# Designing a minibinder against a Desulfovibrio DUF86 protein

The target is a DUF86 domain-containing protein from Desulfovibrio.

Target sequence: MSKSTKKYIYKLLESAKKIEEITDKENFSSFLAPKSWIIRDAVARRFLIIASVSEILFNKHMEFCMKYPEIPFSAMQGMKRYLTEIQDGDIDWAIVWQTTQEKIPELIKHCDEVISATASLDLLGDIEIHIC

Starting binder sequence: QEEEEEEEELRELIERVRQIFRAFLEWLGPRYAPNEARLRRILDREVEDTVRVFRRRQREEEEEEEEEQ

Structure prediction before any mutation:
């Protein structure tokens, strides 16, 4: 995994973990409450970062994306389009909440798996065997 | 031909946009189907914008070539 690609995967992981942190003390009702707009904006901001990183990886490192199909690089770009649309009414925040609860844990798991897989290869490549 | 290559490029740009929305809808799952109509309108608008930008660039290139005569 290149240094550039590694940077982007860590950015995906970091942003997904921040979504978990932001939503840790929320539930469906509290997230949707009118007063929780700051929390919803914070979550949306993390999704925009995730989508932008996914777009960079998909456009500049497509072979990497194809190697790890469990990470939904194309689908996450759709979330950005959904969150930034202003012409067709308000965001359905129930969808955003469900995504944070159902899909973000999976994204974290798969990012961790990618990082672990490439770390093991790096370790093996750095192992020097001295036979006397 | 060059015109055929440009039309193929446009078709590929449009397909990339459609693939993003298809993947997103699939990722959300059937439970979120009530938003499908909204997503389709967003998709249609982005496709229209993609075509418009592409056609504008084609016209600008043609105008530049005519001016070089």
């Amino acid at each position: 995994m290149s240094k550039s690609t590694k940077k982007y995967i860590y950015k995906l992981l970091e942003s997904a973990k921040k979504i978990e942190e932001i939503t840790d003390k929320e539930n469906f009702s509290s997230f949707l409450a009118p007063k929780s707009w700051i929390i919803r904006d914070a979550v949306a901001r993390r999704f925009l970062i995730i989508a932008s990183v996914s777009e960079i990886l998909f456009n500049k490192h497509m072979e990497f994306c194809m190697k790890y199909p469990e990470i939904p690089f194309s689908a996450m770009q759709g979330m950005k389009r959904y969150l930034t649309e202003i012409q067709d009414g308000d965001i359905d925040w129930a969808i955003v909440w469900q995504t944070t609860q159902e899909k973000i844990p999976e994204l974290i798991k798969h990012c961790d798996e990618v990082i672990s897989a490439t770390a093991s290869l790096d370790l093996l490549g750095d192992i020097e065997i001295h036979i006397c | 031909q060059e015109e055929e290559e440009e039309e193929e490029e446009l078709r590929e740009l449009i397909e990339r946009v459609r693939q993003i929305f298809r993947a997103f809808l699939e990722w959300l799952g059937p439970r979120y189907a009530p938003n499908e109509a909204r997503l389709r309108r967003i998709l249609d608008r982005e496709v229209e914008d993609t075509v418009r930008v592409f056609r504008r660039r084609q016209r600008e290139e043609e105008e530049e070539e005519e001016e070089e005569q």

Every structure and effect described here comes from a model's prediction of the interface, not from measurement.

## The surface around target Tyr82 and Met79

Design 1 makes the swap Asn35Gln in the binder's second helix, where Asn35 hydrogen-bonds to target Asp92 and rests against Ile95. Checked in silico, it looks like an upgrade. Gln35 touches both of those residues and now hydrogen-bonds to target Tyr82, probably because the extra methylene lets its amide reach the tyrosine. This becomes the working design.

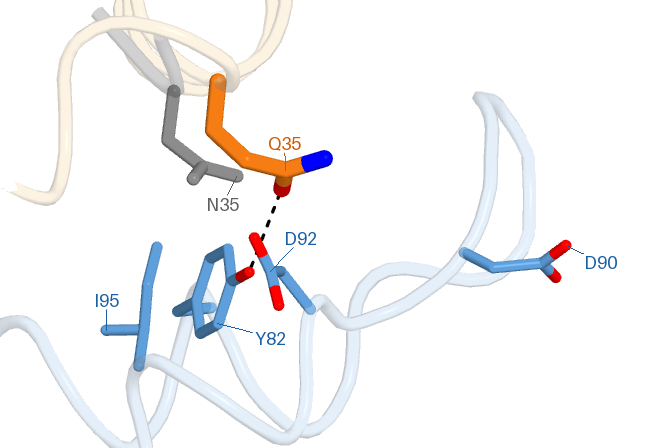
Asn35Gln, with the old side chain in gray, the new one in orange, and target Tyr82, Asp90, Asp92 and Ile95 in blue. The close-ups each come from a single predicted structure, whose polar contacts are dashed; only those that persist from model to model count as bonds in the text.

Design 2 tries Trp27Ile in the first helix. The tryptophan lies against target Pro72, Ala75, Met76, Thr99 and Lys103. With this swap, the complex is predicted to form far less readily. The model cannot place the binder reliably; a small branched side chain presumably cannot span the surface that the indole covers. Trp27 stays.

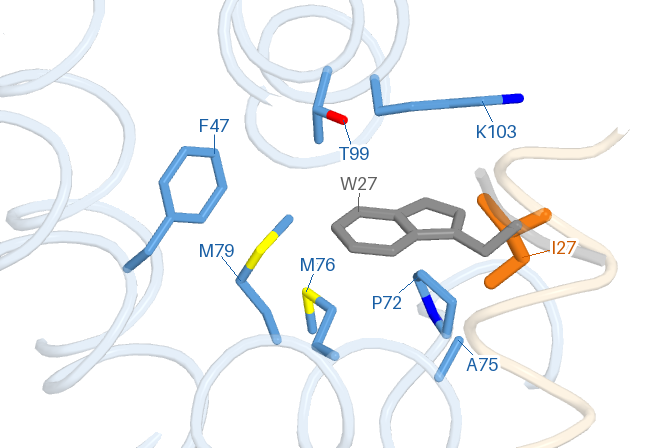
Trp27Ile, laid onto the working design's pose, among target Pro72, Ala75, Met76, Met79, Thr99 and Lys103.

Design 3 combines Phe24Ile and Arg38Val. In the first helix, Phe24 covers target Ala75, Gly78, Met79 and Tyr82; in the second, Arg38 hydrogen-bonds to the backbone of a target loop at Glu85, Asp88 and Asp90. Note that the pair is expected to weaken the complex greatly. No dependable binding geometry emerges. Valine cannot replace arginine's side-chain hydrogen bonds, which is a plausible cause, although the two effects cannot be separated.

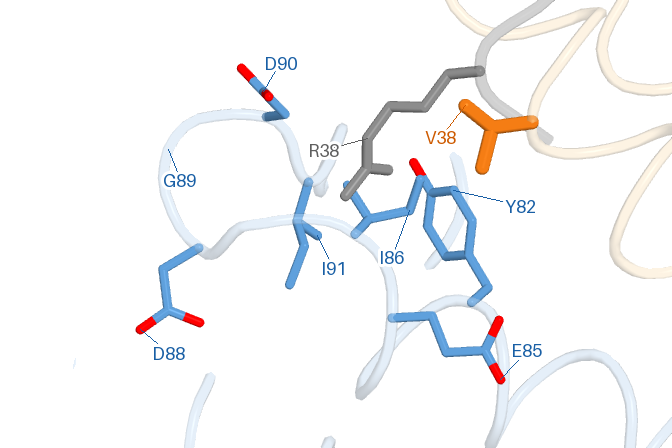
Arg38Val beside target Tyr82, Glu85, Asp88, Gly89 and Asp90.

## The flanks, near target Gln98, Arg81 and Ser74

Design 4 pairs Arg31Gln with Glu46Phe, both in the second helix. Arg31 leans on target Gln98, and Glu46 forms a salt bridge with target Arg81. In silico, this looks like a severe downgrade. The binder's position becomes too uncertain to read new contacts. Trading a charge partner of Arg81 for a bulky ring may contribute, but neither swap is tested alone.

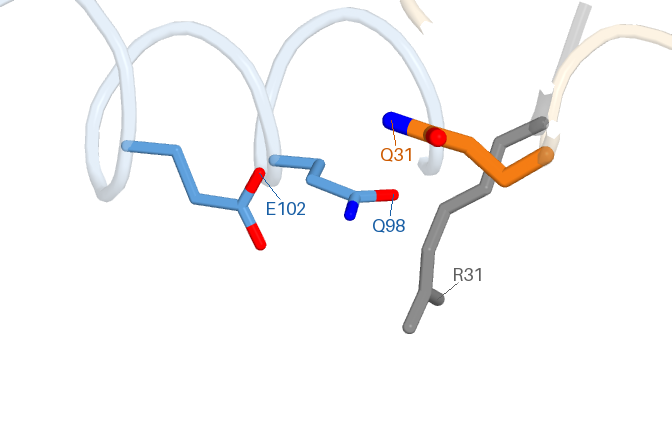
Arg31Gln near target Gln98 and Glu102.

Design 5 brings Gln19Glu and Ala23Arg to the first helix. Gln19 only grazes target Ser74, while Ala23 sits against Ser74 and Ala75. If the binder takes both swaps, the complex is predicted to form much less readily. Both positions keep their partners, so the contacts do not explain the loss. One possibility is that arginine is awkward to accommodate where a methyl group sat.

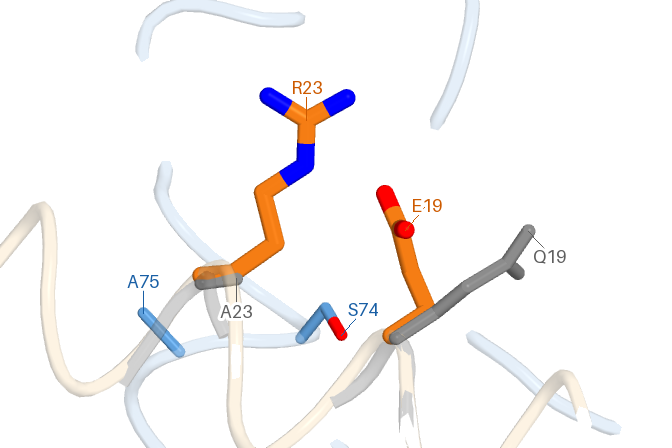
Ala23Arg and Gln19Glu opposite target Ser74 and Ala75.

Design 6 makes Leu28Gln, at the end of the first helix, and Ile42Tyr, in the second. Leu28 contacts target Ile95, and Ile42 contacts target Arg81 and Glu85. These swaps are expected to weaken the complex sharply. Gln28 gives up Ile95 for a hydrogen bond to target Thr99, and Tyr42 lies against Glu85 and Ile86. Meanwhile, binder Gln35 loses its bond to Tyr82, and Arg38 loses part of its hold on the target loop. The new hydrogen bond apparently cannot pay for what is disturbed.

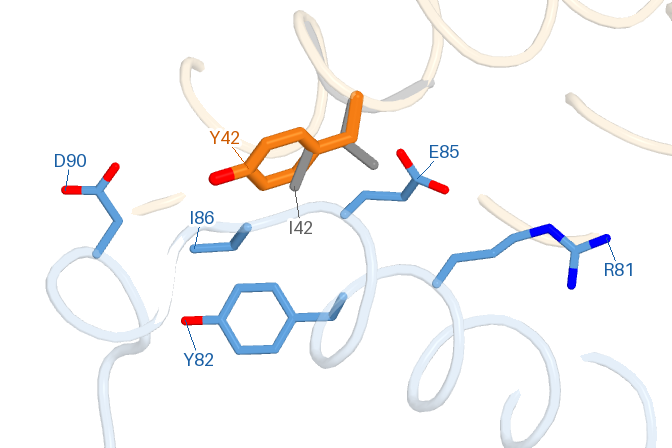
Ile42Tyr with target Arg81, Tyr82, Glu85, Ile86 and Asp90.

Design 7 carries only Arg31Pro, at the contact with target Gln98 near the start of the second helix. The computed result is a large downgrade. Pro31 still touches Gln98, and the only contact lost is between binder Arg38 and target Asp90. The cause may lie in the backbone instead: proline restricts its angles and lacks an amide hydrogen, which could strain the turn between the helices.

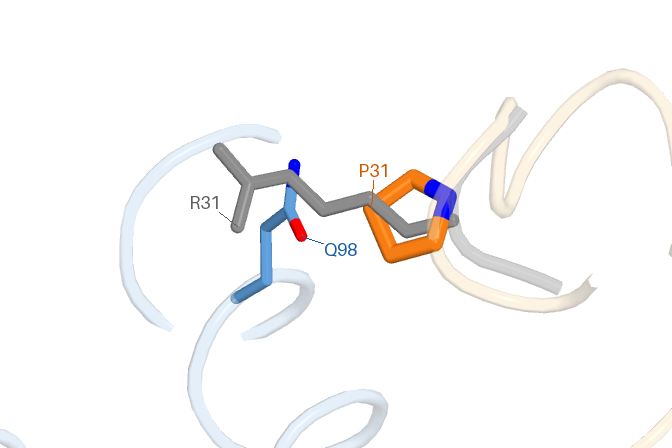
Arg31Pro next to target Gln98.

Design 8 joins Leu28Val and Arg31Glu, changing the residues that rest on target Ile95 and Gln98, respectively. With both in place, the model predicts a complex that forms less readily. The shorter side chains merely brush the target, and binder Arg38 lets go of target Gly89 and Asp90. Looser packing is a likely reason, though each swap's share is unknown.

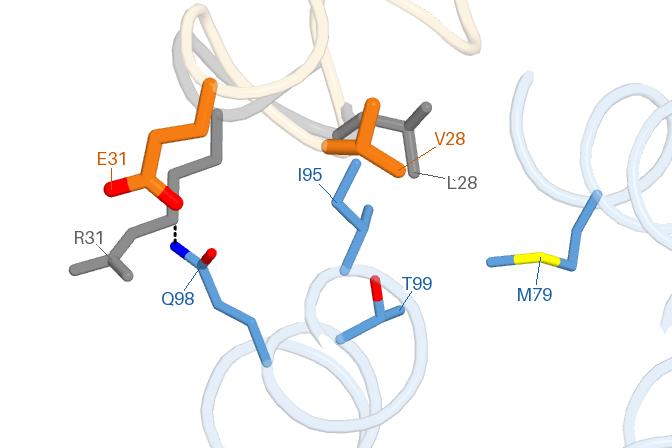
Leu28Val and Arg31Glu facing target Met79, Ile95, Gln98 and Thr99.

Design 9 makes Ile42Ala, at the second-helix position that lies across target Arg81 and Glu85. Note that a much weaker complex is expected. Ala42 reaches only Glu85, and binder Arg38, one helical turn away, loses some of its loop contacts. Isoleucine's bulk may both fill this space and help keep the neighboring arginine seated.

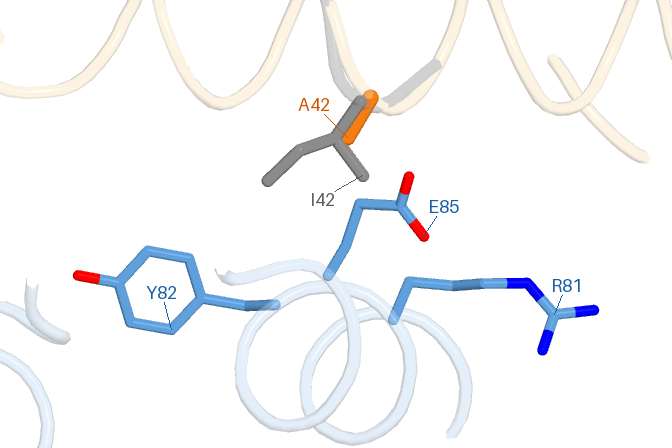
Ile42Ala with target Arg81, Tyr82 and Glu85.

Design 10 tries Ile20His in the first helix, where the isoleucine meets target Gln77. Checked computationally, it looks like a major downgrade. The model finds no trustworthy arrangement of the two chains, perhaps because a polar imidazole suits this spot poorly compared with a hydrocarbon side chain. The working design still carries only Asn35Gln.

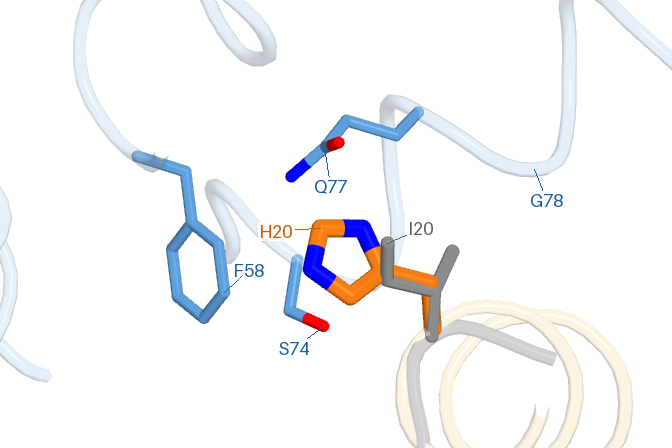
Ile20His, laid onto the working design's pose, near target Phe58, Ser74, Gln77 and Gly78.

## The second helix over target Tyr82 and Ile95

Design 11 combines Tyr32Ala and Leu39Ile. Tyr32 makes only glancing contact with target Ile95, and Leu39 sits on target Tyr82. If the binder undergoes both swaps, the complex is predicted to form more readily. The new residues have the same partners as the old, so local contacts offer no explanation. Elsewhere, binder Ile20 and Phe21 gain contact with target Arg81 as Ile42 loses it, suggesting that the helices settle a little differently. Neither swap can take the credit alone, and both join Asn35Gln in the working design.

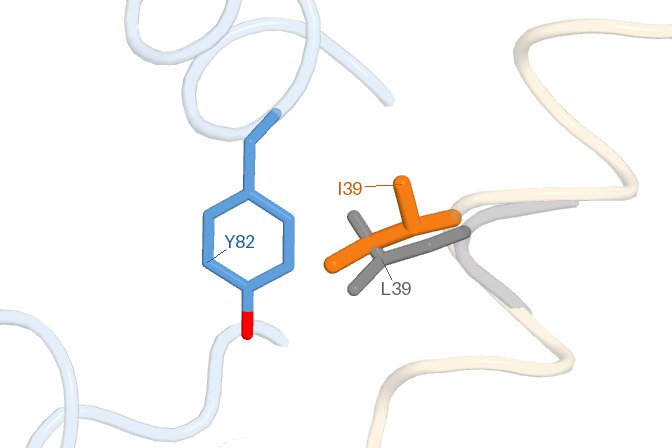
Leu39Ile beside target Tyr82.

Design 12 makes Gln35Met. The glutamine touches target Tyr82, Asp92 and Ile95 and hydrogen-bonds to the tyrosine. This swap is expected to weaken the complex. Methionine reaches the same residues but makes no such bond. Together with design 1, this suggests that the position needs both reach and a polar tip, and Gln35 stays.

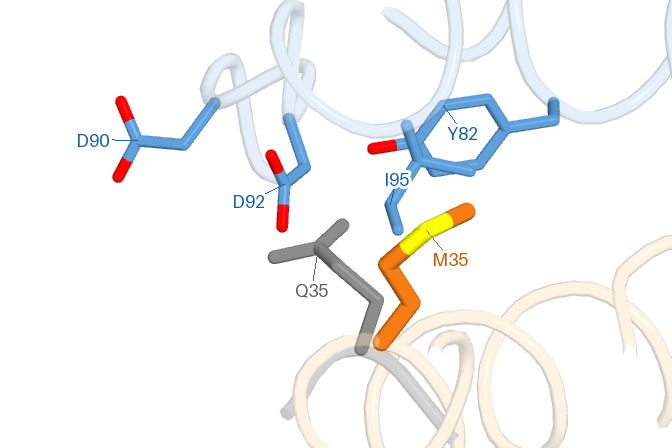
Gln35Met among target Tyr82, Asp90, Asp92 and Ile95.

## The first helix along target Ser74 to Tyr82

Design 13 pairs Ile20Phe with Leu28Val. Ile20 now contacts target Gln77 and Arg81, and Leu28 still meets target Ile95. In silico, the pair looks like a downgrade. Phe20 adds contacts with target Phe58 and Ser74, while Val28 keeps Ile95 and gains a backbone hydrogen bond to Gln98. However, binder Phe24 loses target Ala75, and Arg38 loses its bond to Glu85. The added contacts may come at the expense of the fit elsewhere.

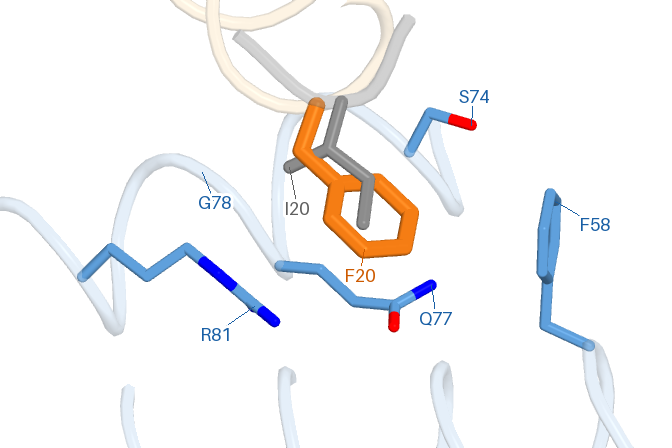
Ile20Phe with target Phe58, Ser74, Gln77, Gly78 and Arg81.

Design 14 makes Ala23Asp, where the alanine faces target Ser74 and Ala75. With this swap, the complex is predicted to form about as readily as before. Asp23 keeps both contacts and hydrogen-bonds to Ser74. That bond may only repay the cost of stripping water from a carboxylate. The working design keeps alanine.

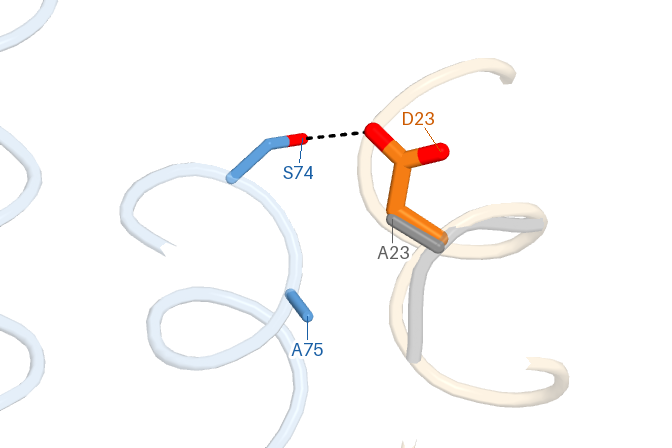
Ala23Asp opposite target Ser74 and Ala75.

Design 15 tries Phe24Leu, replacing the ring that spans target Ala75, Gly78, Met79 and Tyr82. Note that the complex is expected to be essentially unchanged. Leu24 retains only Gly78 and Met79, so hydrophobic cover of those residues may be what matters most here. Phe24 is kept.

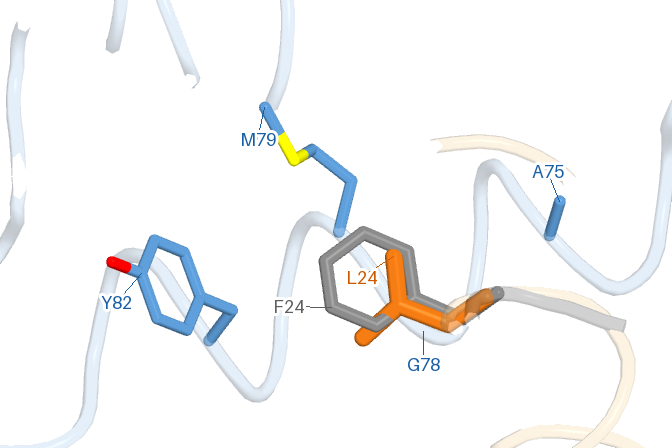
Phe24Leu over target Ala75, Gly78, Met79 and Tyr82.

## Charged residues around the rim

Design 16 makes Arg31Ala and Glu66Asp in the second helix. Arg31 touches target Gln98, whereas Glu66 has no lasting contact with the target. Checked in silico, this looks like a wash, and neither swap is kept. Ala31 just skims target Ile95 and Gln98, and Asp66 finds no partner. The arginine thus seems dispensable, which supports a backbone explanation for the proline result in design 7.

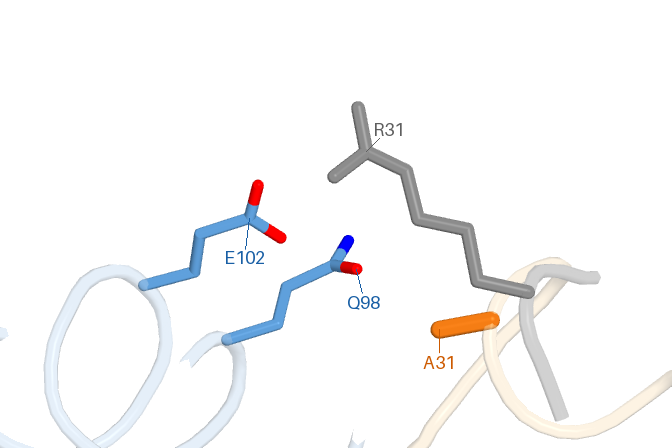
Arg31Ala near target Gln98 and Glu102.

Design 17 combines Arg16Gln with Ala23Asp in the first helix. Arg16 has no consistent partner, and Ala23 lies against target Ser74 and Ala75. If the binder takes both, the modelled complex forms about as readily. Asp23 again bonds to Ser74, and Gln16 stays unengaged, so the charge at position 16 probably matters little. Neither swap is carried forward.

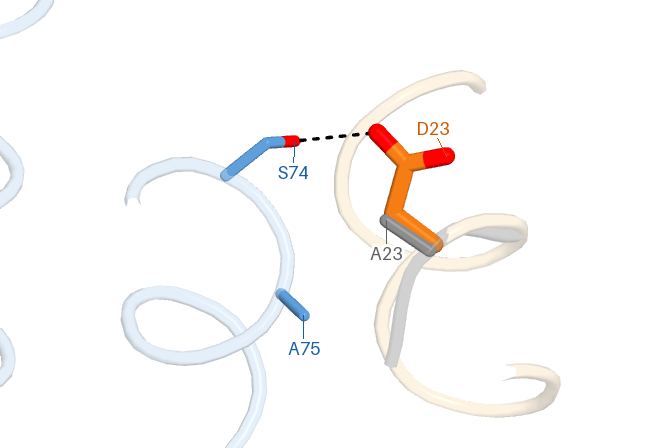
Ala23Asp beside target Ser74 and Ala75.

Design 18 makes Glu46Ala in the second helix, where the glutamate lies against target Arg81 and forms a salt bridge with it. The swap is expected to weaken the complex. Ala46 hardly reaches Arg81, binder Ile20 also loses that residue, and Arg38 trades its backbone bonds to target Glu85 and Asp88 for a salt bridge with Asp90. The glutamate likely supplies both charge attraction and a brace for Arg81, so it stays.

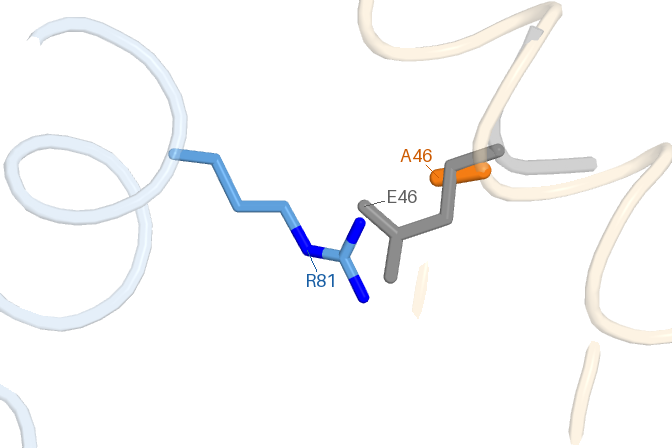
Glu46Ala next to target Arg81.

## The interface as a whole

The best design overall is design 11, carrying Tyr32Ala, Asn35Gln and Leu39Ile. It is predicted to bind far better than the starting binder, and its interface is modelled with confidence.

Final binder sequence: QEEEEEEEELRELIERVRQIFRAFLEWLGPRAAPQEARIRRILDREVEDTVRVFRRRQREEEEEEEEEQ

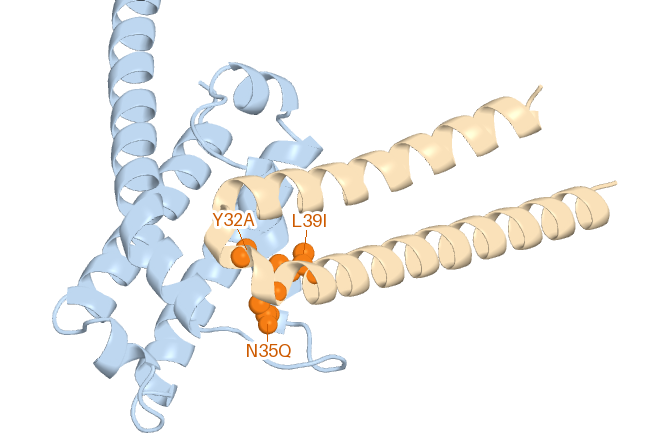
The whole final complex, with the target in pale blue, the binder in pale orange, and the side chains from Tyr32Ala, Asn35Gln and Leu39Ile as orange spheres.

On the binder's first helix, the predictions favor a hydrophobic face: a broad tryptophan at 27, phenylalanine or leucine at 24, and isoleucine at 20. Leucine also appears preferable at 28, although it is only ever changed alongside another residue. Position 23 accepts alanine or aspartate.

On the second helix, they favor glutamine at 35 to hydrogen-bond with target Tyr82, the bulk of isoleucine at 42, and glutamate at 46 to pair with target Arg81. Ala32 and Ile39 are favored as a pair. Arg38 seems to anchor the target's acidic loop through its backbone, an inference from its contacts and one double swap.

The predictions argue against putting a much smaller side chain at 27 or 42, removing the polar tip at 35 or the charge at 46, and placing histidine at 20 or proline at 31. Nor do they reward a new contact for its own sake, particularly when it comes with a loss of the hydrogen bonds made by binder Gln35 and Arg38.